# Tuning an antibody against glycine cleavage system H protein

The target is glycine cleavage system H protein from Thermodesulfobacteriota.

Target sequence: MKSNEELNLPESLRYTDEHVWVRMEGGEAVIGISDFAQDQLGEIAFVDLPAVGVRFDAGSDFGTVESLKSVNQLYMPIPGEVVAVNEELESTPTLVNVSPYGEGWMIRIRPDASAESLLDAAGYRALLGL

Starting antibody Fv, with heavy (HC) and light (LC) chains each numbered sequentially: VH: QVQLQQSGPRLVRPSQTLSLTCAISGDSITTKLVLWSWIRQSPSRGLEWLGRTNTVDPKYNYYAVSVKSRITVNPDTSRNQFTLQLNSVTPEDTALYYCARLIDDLFPPFLLDYWGQGTLVTVSS VL: QSALTQPASVSGSPGQSITISCTGTSSDVGYFRRVSWYQQHPDKAPKVLLYDVSKRPSGVSSRFSGSKSGNTASLTISGLQAEDQADYHCSSKGRFVTLVFGGGTKLTVL

Folding the sequences together gives this model.
């Protein structure tokens, strides 16, 4: 498991208390799980993502992530409509482990709210008690 | 094993500050993925979560909206305890106050697993 | 005006099953997730019965079970016993690791 100093928590992202990150990109948002979450879960075996076009409220379950250790729900960080899903995760779910903020992205949404009320990296690190 | 022992006054005058202490034994206040909370209970409102401390940075303490402007929860790592301070109390703050350990772990448990014994605080002139 | 709605009271006879509901509105409160249930006997602190909707801590009887469908969670007590007479509180995880409670349900065993 990574130490506090080894964890990558980019300052440009916003984070939830369920270890989901958000990157705002124009009128869309990209969503995945944090470096902390992938490290704690270990090797990801399966990611179940929603269909394009489905709309979620903040805090709703939008999918699941499964490793040898556990199956965890994925909670929507901000409300919005799914406009894309990362189909590479069906064949190569370990992209979540090796590139959680890049190739391991999970869904892209058209958001109905900003991410400004979510935690910044300092707030997320403090939440972890690291 | 883990025990939370509360202390503090049972009578507080209106407009004063309610101050309670929760001492922890069998665990460390700095235990990771653990937060330290205060809850109160009254016949009219039932259980009401008030807030919890973050032992790392008080900027990231969070409080219930109903008390947010008046409440502070402070850890004291050297004494392995945490405190509740509730300013400008009124008779509506009369309640049974509990401290509790909040578990928030990635691998399922989110719960208040250990509770203090409770302190009935009356706000009256 | 609790964010989580529970019935004020329920009753049952020994040996029966009863269900206590807990309803939240995710759009109004932001979240209805990681639901927990607490049992409280008179003059005692609450004790956790279930967490993460349906999981039992060590030492909690399998007579207590939980489920969730949409914005409603349920606590079911089977084989009702006199000692089950107590108050039952649901809770949900809120934003930034905060917590809200339901209004509580008084269970009477007749």
């Amino acid at each position: 498991m990574k130490s506090n100093e080894e964890l990558n928590l980019p300052e440009s992202l916003r984070y939830t208390d369920e270890h989901v990150w958000v990157r705002m990109e124009g009128g869309e948002a990209v969503i995945g799980i944090s470096d902390f979450a992938q490290d704690q879960l270990g090797e990801i075996a399966f990611v179940d993502l929603p269909a394009v076009g489905v709309r979620f409220d903040a805090g709703s379950d939008f999918g699941t992530v499964e490793s040898l250790k556990s199956v965890n729900q994925l909670y929507m960080p901000i409300p919005g409509e799914v406009v894309a899903v990362n189909e590479e995760l069906e064949s190569t779910p370990t992209l979540v482990n090796v590139s959680p903020y890049g190739e391991g992205w999970m869904i892209r949404i058209r958001p109905d709210a900003s991410a400004e009320s979510l935690l910044d990296a300092a707030g997320y690190r403090a939440l972890l008690g690291l | 094993q883990v025990q939370l022992q509360q202390s503090g006054p049972r009578l507080v005058r209106p407009s004063q500050t309610l101050s309670l202490t929760c001492a922890i034994s069998g665990d460390s206040i700095t235990t990771k993925l653990v937060l330290w909370s205060w809850i109160r209970q009254s016949p009219s409102r039932g259980l009401e979560w008030l807030g919890r401390t973050n032992t790392v940075d008080p900027k990231y303490n969070y409080y219930a909206v109903s008390v947010k402007s008046r409440i502070t929860v402070n850890p004291d790592t050297s004494r392995n305890q945490f405190t509740l301070q509730l300013n400008s109390v009124t008779p509506e703050d009369t309640a049974l106050y509990y401290c509790a350990r909040l578990i928030d772990d990635l691998f399922p448990p989110f719960l208040l697993d250990y509770w203090g014994q409770g302190t009935l605080v009356t706000v009256s002139s | 005006q609790s964010a989580l709605t529970q019935p004020a009271s329920v009753s049952g006879s020994p040996g029966q099953s009863i269900t206590i509901s807990c309803t939240g509105t995710s759009s109004d409160v932001g979240y209805f997730r990681r639901v927990s249930w607490y049992q409280q006997h008179p003059d005692k602190a609450p004790k956790v019965l279930l967490y993460d909707v349906s999981k039992r801590p060590s030492g909690v009887s399998s007579r207590f079970s939980g489920s969730k469908s949409g914005n409603t969670a349920s606590l079911t007590i089977s084989g009702l016993q006199a000692e089950d007479q107590a108050d039952y509180h649901c809770s949900s995880k809120g934003r930034f690791v905060t917590l809200v409670f339901g209004g509580g349900t008084k269970l009477t065993v007749l």

Every structure and binding outcome here is computed, not measured.

## The light chain loops

Problem 1: Is LC R34L a predicted improvement over the starting design?

Solution: No, it's a step backward. In CDR-L1, the arginine lies against target E18 and forms a salt bridge with it. The variant has no reliable pose, but leucine's inability to pair with a carboxylate is a likely cause.

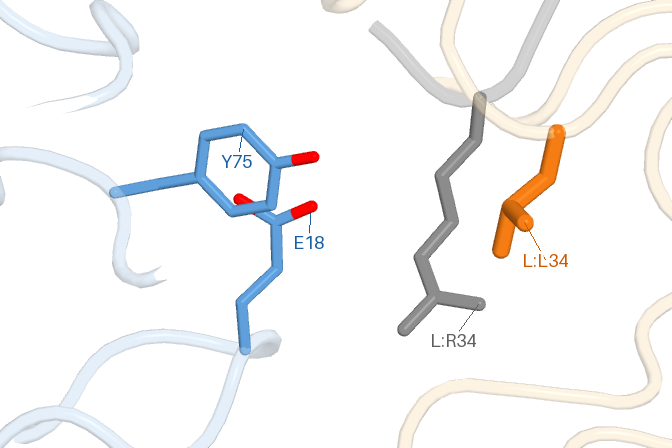
LC R34L near target E18 and Y75, with the old side chain gray, the new one orange and target residues blue. Throughout, dashed lines are the polar contacts of just the one model drawn; the discussion ignores those that don't recur across predictions.

Problem 2: Is LC R33G expected to increase affinity?

Solution: No; a decrease is expected. This CDR-L1 arginine forms salt bridges with target D17 and E18 and rests against E18 and Y75. Glycine has no side chain to do either job, and the variant cannot be placed with confidence.

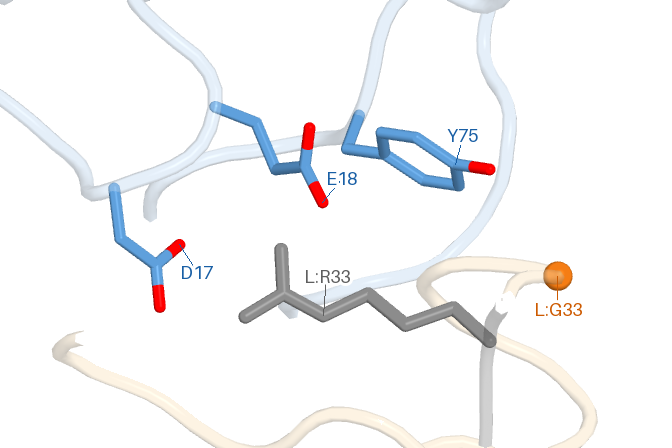
LC R33G, overlaid on the earlier design's pose, with target D17, E18 and Y75.

Problem 3: Does LC G30E weaken the modelled interaction?

Solution: No, it tightens, and this variant becomes the incumbent. The CDR-L1 glycine has no lasting target contact, and glutamate only grazes target A58. Elsewhere, HC Y60 gains a hydrogen bond to target D120, while LC R34 loses its packing against E18. The benefit may be indirect, since the local contact hardly explains it.

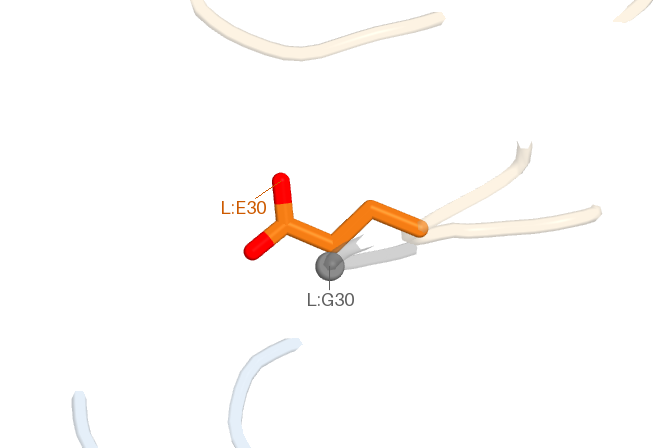
LC G30E, with no target residue close enough to draw.

Problem 4: Is LC R95H predicted to bind better than the incumbent?

Solution: No, it's a large step backward. The CDR-L3 arginine hydrogen-bonds to target S117, while the histidine variant has no trustworthy pose. A shorter side chain might miss S117, but that alone is a thin explanation for such a drop.

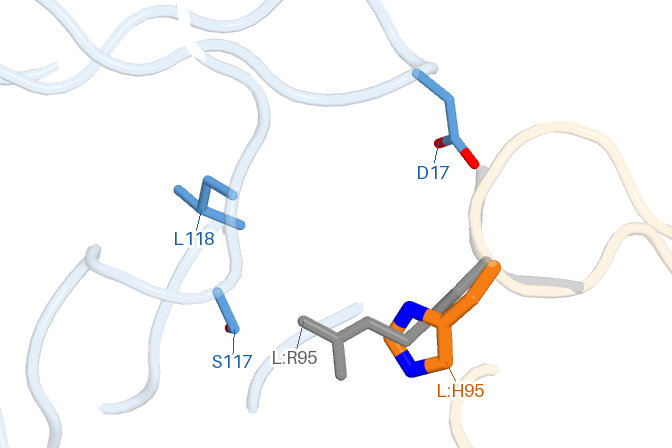
LC R95H beside target D17, S117 and L118.

## Around target F36, L128 and the acidic loop

Problem 5: Is HC L33N expected to raise affinity?

Solution: No; a large decrease is expected. This CDR-H1 leucine nestles against target F36 and L128. Polar asparagine is probably a poor match for those greasy side chains, though its pose is too uncertain to interpret.

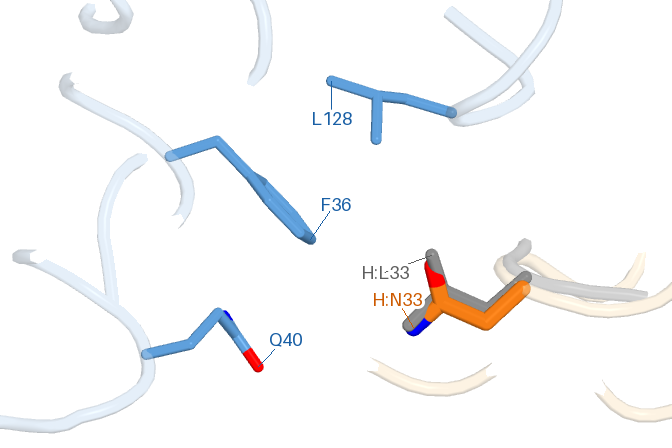
HC L33N near target F36, Q40 and L128.

Problem 6: Does HC N54W with LC K93N/F96N weaken the predicted interaction?

Solution: Yes, severely. In CDR-H2, HC N54 only brushes target A126. In CDR-L3, LC K93 hydrogen-bonds to the target's D17 backbone and pairs with E18, while LC F96 bonds to D17 through its backbone and covers target L118 and L119. Losing charge pairing and aromatic packing could hurt, as could tryptophan's bulk, but no dependable pose emerges and no single swap can be blamed.

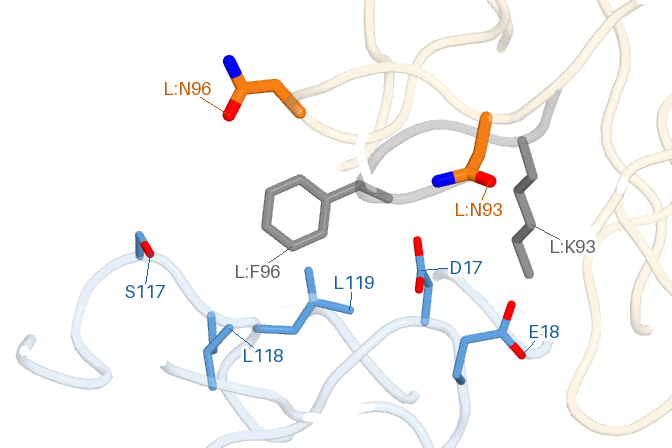
LC K93N/F96N, overlaid on the earlier design's pose, with target D17, E18, L118 and L119.

Problem 7: Is LC R33E a predicted improvement over the incumbent?

Solution: No, it's a major setback. The arginine's salt bridges go to target D17 and E18, so glutamate would put like charges together. The variant's pose is unresolved, but repulsion could explain why this drop is larger than glycine's in round 2.

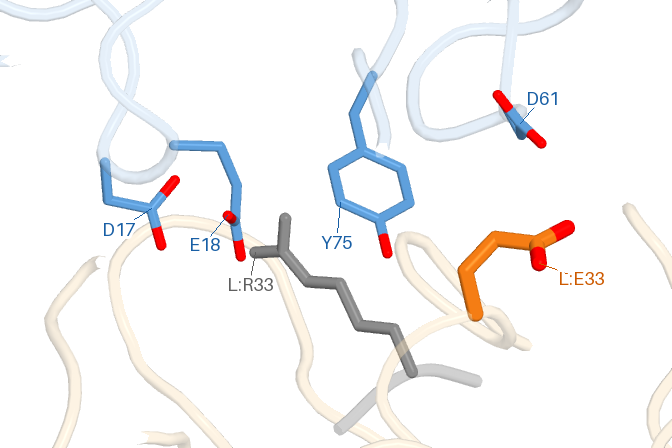
LC R33E with target D17, E18, D61 and Y75.

Problem 8: Is HC D104Y expected to increase affinity?

Solution: Yes, an increase is expected, and the swap is kept. The CDR-H3 aspartate makes no stable target contact. Tyrosine hydrogen-bonds to the target's D17 backbone and H19, and presses against H19 and L127. It plausibly helps by filling space while removing a negative charge near an acidic loop. Meanwhile, LC R33 trades its D17 salt bridge for a bond to the target's G59 backbone, and LC K93 trades its D17 backbone bond for a salt bridge.

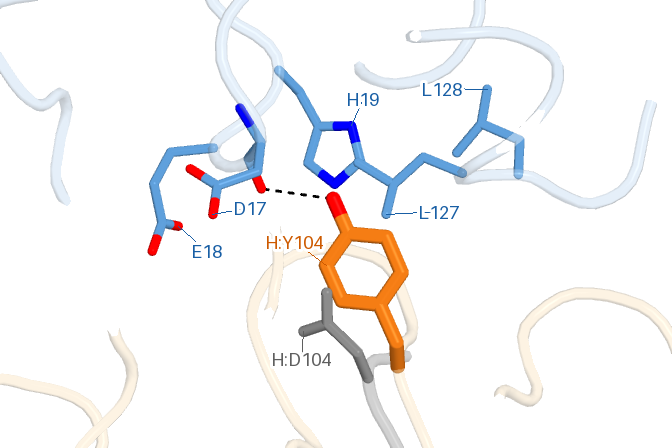
HC D104Y among target D17, E18, H19, L127 and L128.

Problem 9: Does HC K32L weaken the modelled interaction?

Solution: No, it is essentially unaffected, and the incumbent stays. The CDR-H1 lysine hydrogen-bonds to target N4, whereas leucine leans on G129 and L130 at the target's C-terminus. The polar contact and the packing seem to be worth about the same.

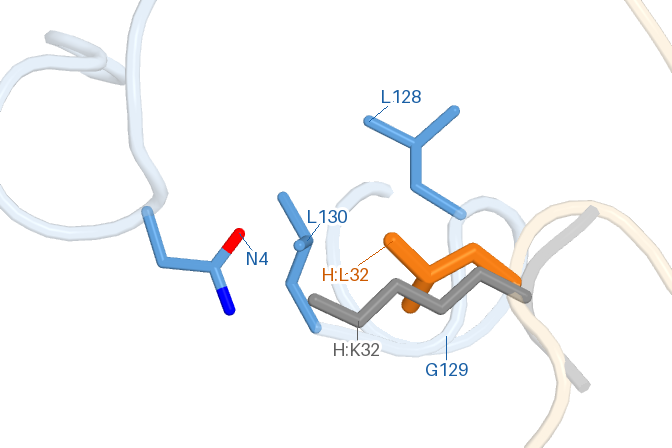
HC K32L near target N4, L128, G129 and L130.

Problem 10: Is LC V97Q predicted to improve on the incumbent?

Solution: No, it's a step backward. Glutamine keeps this CDR-L3 valine's backbone bond to target D17 and its packing with D17 and L127, and adds a bond to D17's backbone. Further polar contacts appear elsewhere, but HC Y104 loses its D17 backbone bond and its hold on target H19. Disturbing that neighbor may cost more than the new bonds repay.

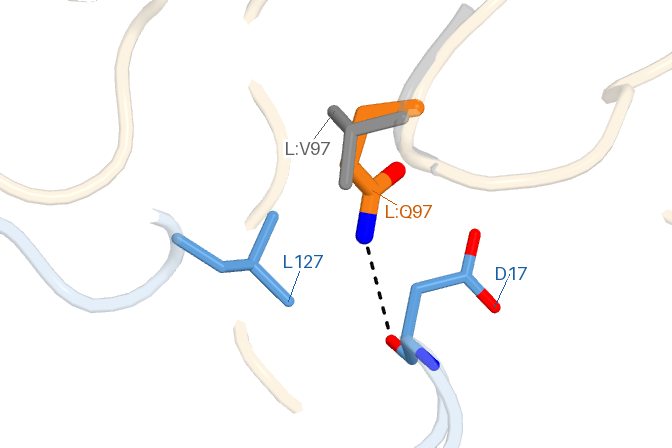
LC V97Q beside target D17 and L127.

Problem 11: Is LC R34H expected to raise affinity?

Solution: Yes, a gain is expected, making this the new incumbent. Histidine replaces the salt bridge to target E18 with a hydrogen bond and close packing. HC L33 also gains a backbone-to-backbone bond with target L128, and HC D105 a hydrogen bond to target Q40. Taken with round 1, this suggests that E18 needs a polar partner here, though not necessarily a charged one.

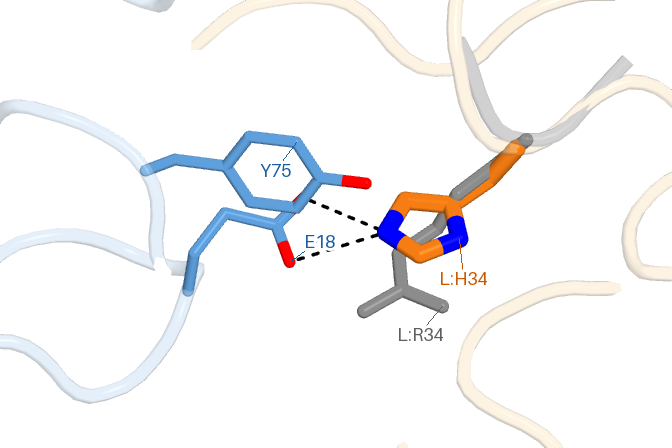
LC R34H beside target E18 and Y75.

## The C-terminal helix and neighboring surfaces

Problem 12: Does HC Y60T weaken the predicted interaction?

Solution: Yes, greatly. This CDR-H2 tyrosine hydrogen-bonds to target D120 and lies along A122, G123 and A126, small helix residues that probably leave room for a flat ring. Threonine reaches only A126. HC L33 also loses its contacts with target L128, and HC V56 its contact with A126.

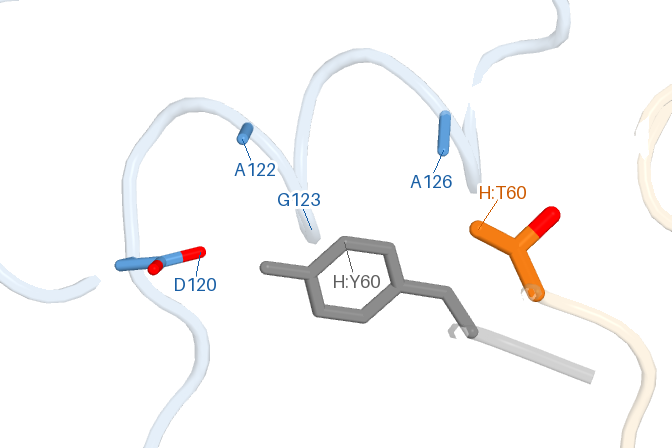
HC Y60T with target D120, A122, G123 and A126.

Problem 13: Is LC R95Y a predicted improvement over the incumbent?

Solution: No, it's on par and is not kept. Arginine's hydrogen bond to target S117 gives way to glancing contacts with D17, S117 and L118. HC D105 also lets go of target Q40, and LC Y31 of target G59. The S117 bond therefore looks dispensable, leaving histidine's large penalty in round 4 unexplained.

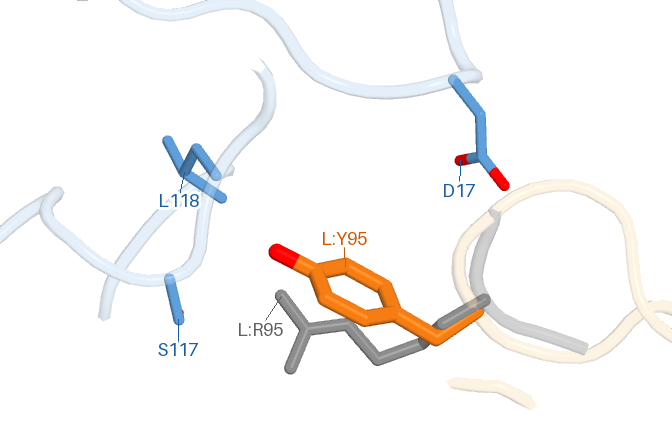
LC R95Y near target D17, S117 and L118.

Problem 14: Is HC L106V expected to increase affinity?

Solution: No; no real change is expected, so leucine stays. This CDR-H3 residue sits against target H19, Q40 and L41, and valine keeps those partners while adding F36 and A37. Either hydrophobic side chain appears to serve, and touching more residues brings no clear advantage.

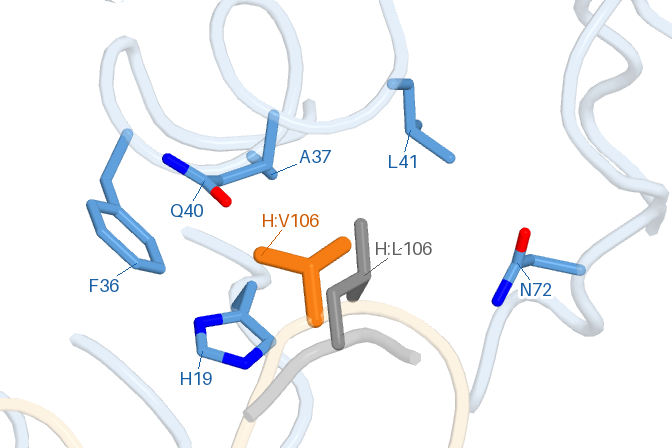
HC L106V among target H19, F36, A37, Q40 and L41.

Problem 15: Does HC L33K/D105Y with LC F96R weaken the modelled interaction?

Solution: Yes, sharply. HC K33 keeps target F36 and bonds to Q40, but loses leucine's contacts with L128. In CDR-H3, HC Y105 gives up aspartate's Q40 bond and finds no steady partner. LC R96 keeps target D17 and L119 and bonds to the S117 backbone, but loses L118. HC Y60 also loses its bond to target D120. Placing charges on hydrophobic patches is a plausible cause, though the swaps cannot be judged separately.

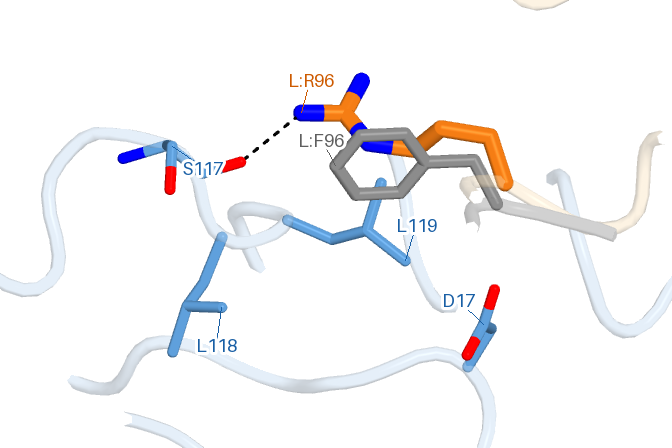
LC F96R with target D17, S117, L118 and L119.

Problem 16: Is HC K32Y/L33Y/R52M predicted to bind better than the incumbent?

Solution: Yes, it's an improvement, and all three swaps are kept. HC Y32 replaces lysine's bond to target N4 with packing against N4, G129 and L130. HC Y33 preserves leucine's contacts with target F36 and L128 and takes over bonding to N4. In CDR-H2, HC M52 only skims target L127, as arginine did.

Elsewhere, HC L35 and HC Y62 settle against target L127 and HC N54 against A126, while the losses include LC K93's salt bridge to target E18. Broader coverage of the helix may explain the gain, but the credit belongs to the set.

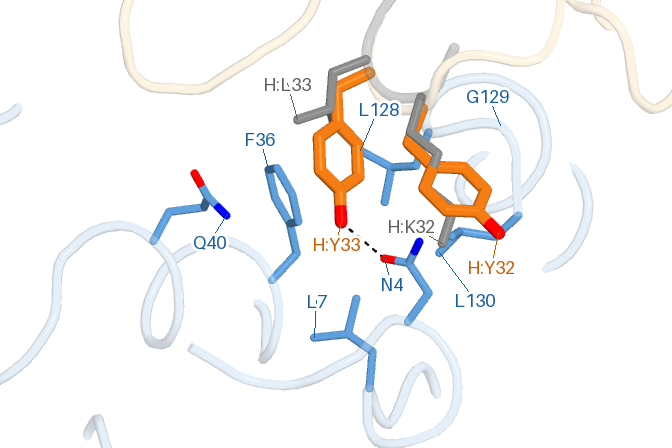
HC K32Y/L33Y near target N4, F36, L128, G129 and L130.

Problem 17: Is HC Y60I expected to raise affinity?

Solution: No; a decrease is expected. Isoleucine keeps target G123 and A126 and adds L127, but loses tyrosine's contact with A122 and hydrogen bond to D120. It covers more of the helix than threonine does, which may explain the smaller penalty.

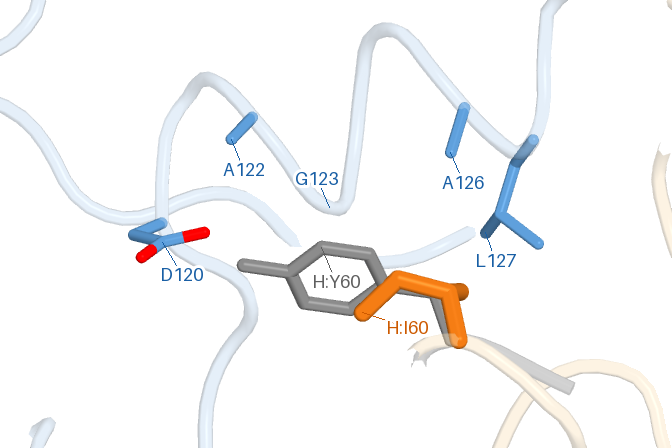
HC Y60I with target D120, A122, G123, A126 and L127.

## The whole interface

The best design comes from round 16 and is predicted to bind far better than the start. It carries HC K32Y/L33Y/R52M/D104Y and LC G30E/R34H.

Final sequence: VH: QVQLQQSGPRLVRPSQTLSLTCAISGDSITTYYVLWSWIRQSPSRGLEWLGMTNTVDPKYNYYAVSVKSRITVNPDTSRNQFTLQLNSVTPEDTALYYCARLIYDLFPPFLLDYWGQGTLVTVSS VL: QSALTQPASVSGSPGQSITISCTGTSSDVEYFRHVSWYQQHPDKAPKVLLYDVSKRPSGVSSRFSGSKSGNTASLTISGLQAEDQADYHCSSKGRFVTLVFGGGTKLTVL

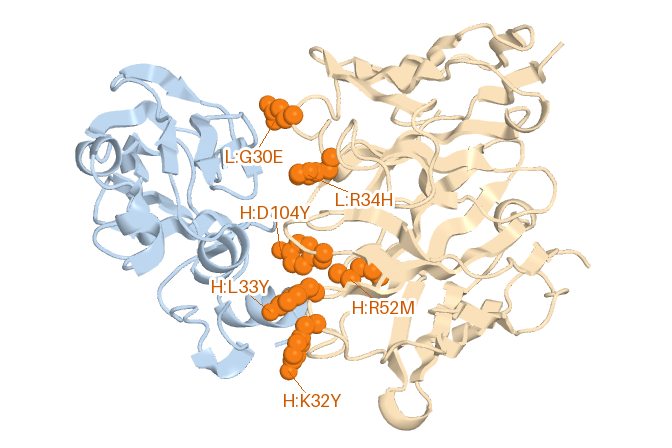
The final complex, with the target pale blue, the binder pale orange and side chains that differ from the start as orange spheres.

At the target's acidic D17 and E18, the predictions favor positive or hydrogen-bonding partners: arginine at LC 33, histidine at LC 34 and probably lysine at LC 93, which is never tested alone. They also favor tyrosine at HC 104, spanning target D17, H19 and L127, with compact LC V97 beside it.

Along the C-terminal helix and nearby F36, they favor aromatic and hydrophobic coverage. HC Y60 supplies both a ring and a bond to target D120, while HC Y32, HC Y33 and LC F96 have support only from combined swaps. Near target Q40 and L41, HC 106 accepts leucine or valine, next to the untested HC F107. LC E30 is favored for unclear reasons, and LC 95 tolerates arginine or tyrosine but not histidine.

The predictions argue against glycine or an acid at LC 33, leucine at LC 34, a small polar residue at HC 33, smaller side chains at HC 60, and new hydrogen bonds that come at a neighbor's expense.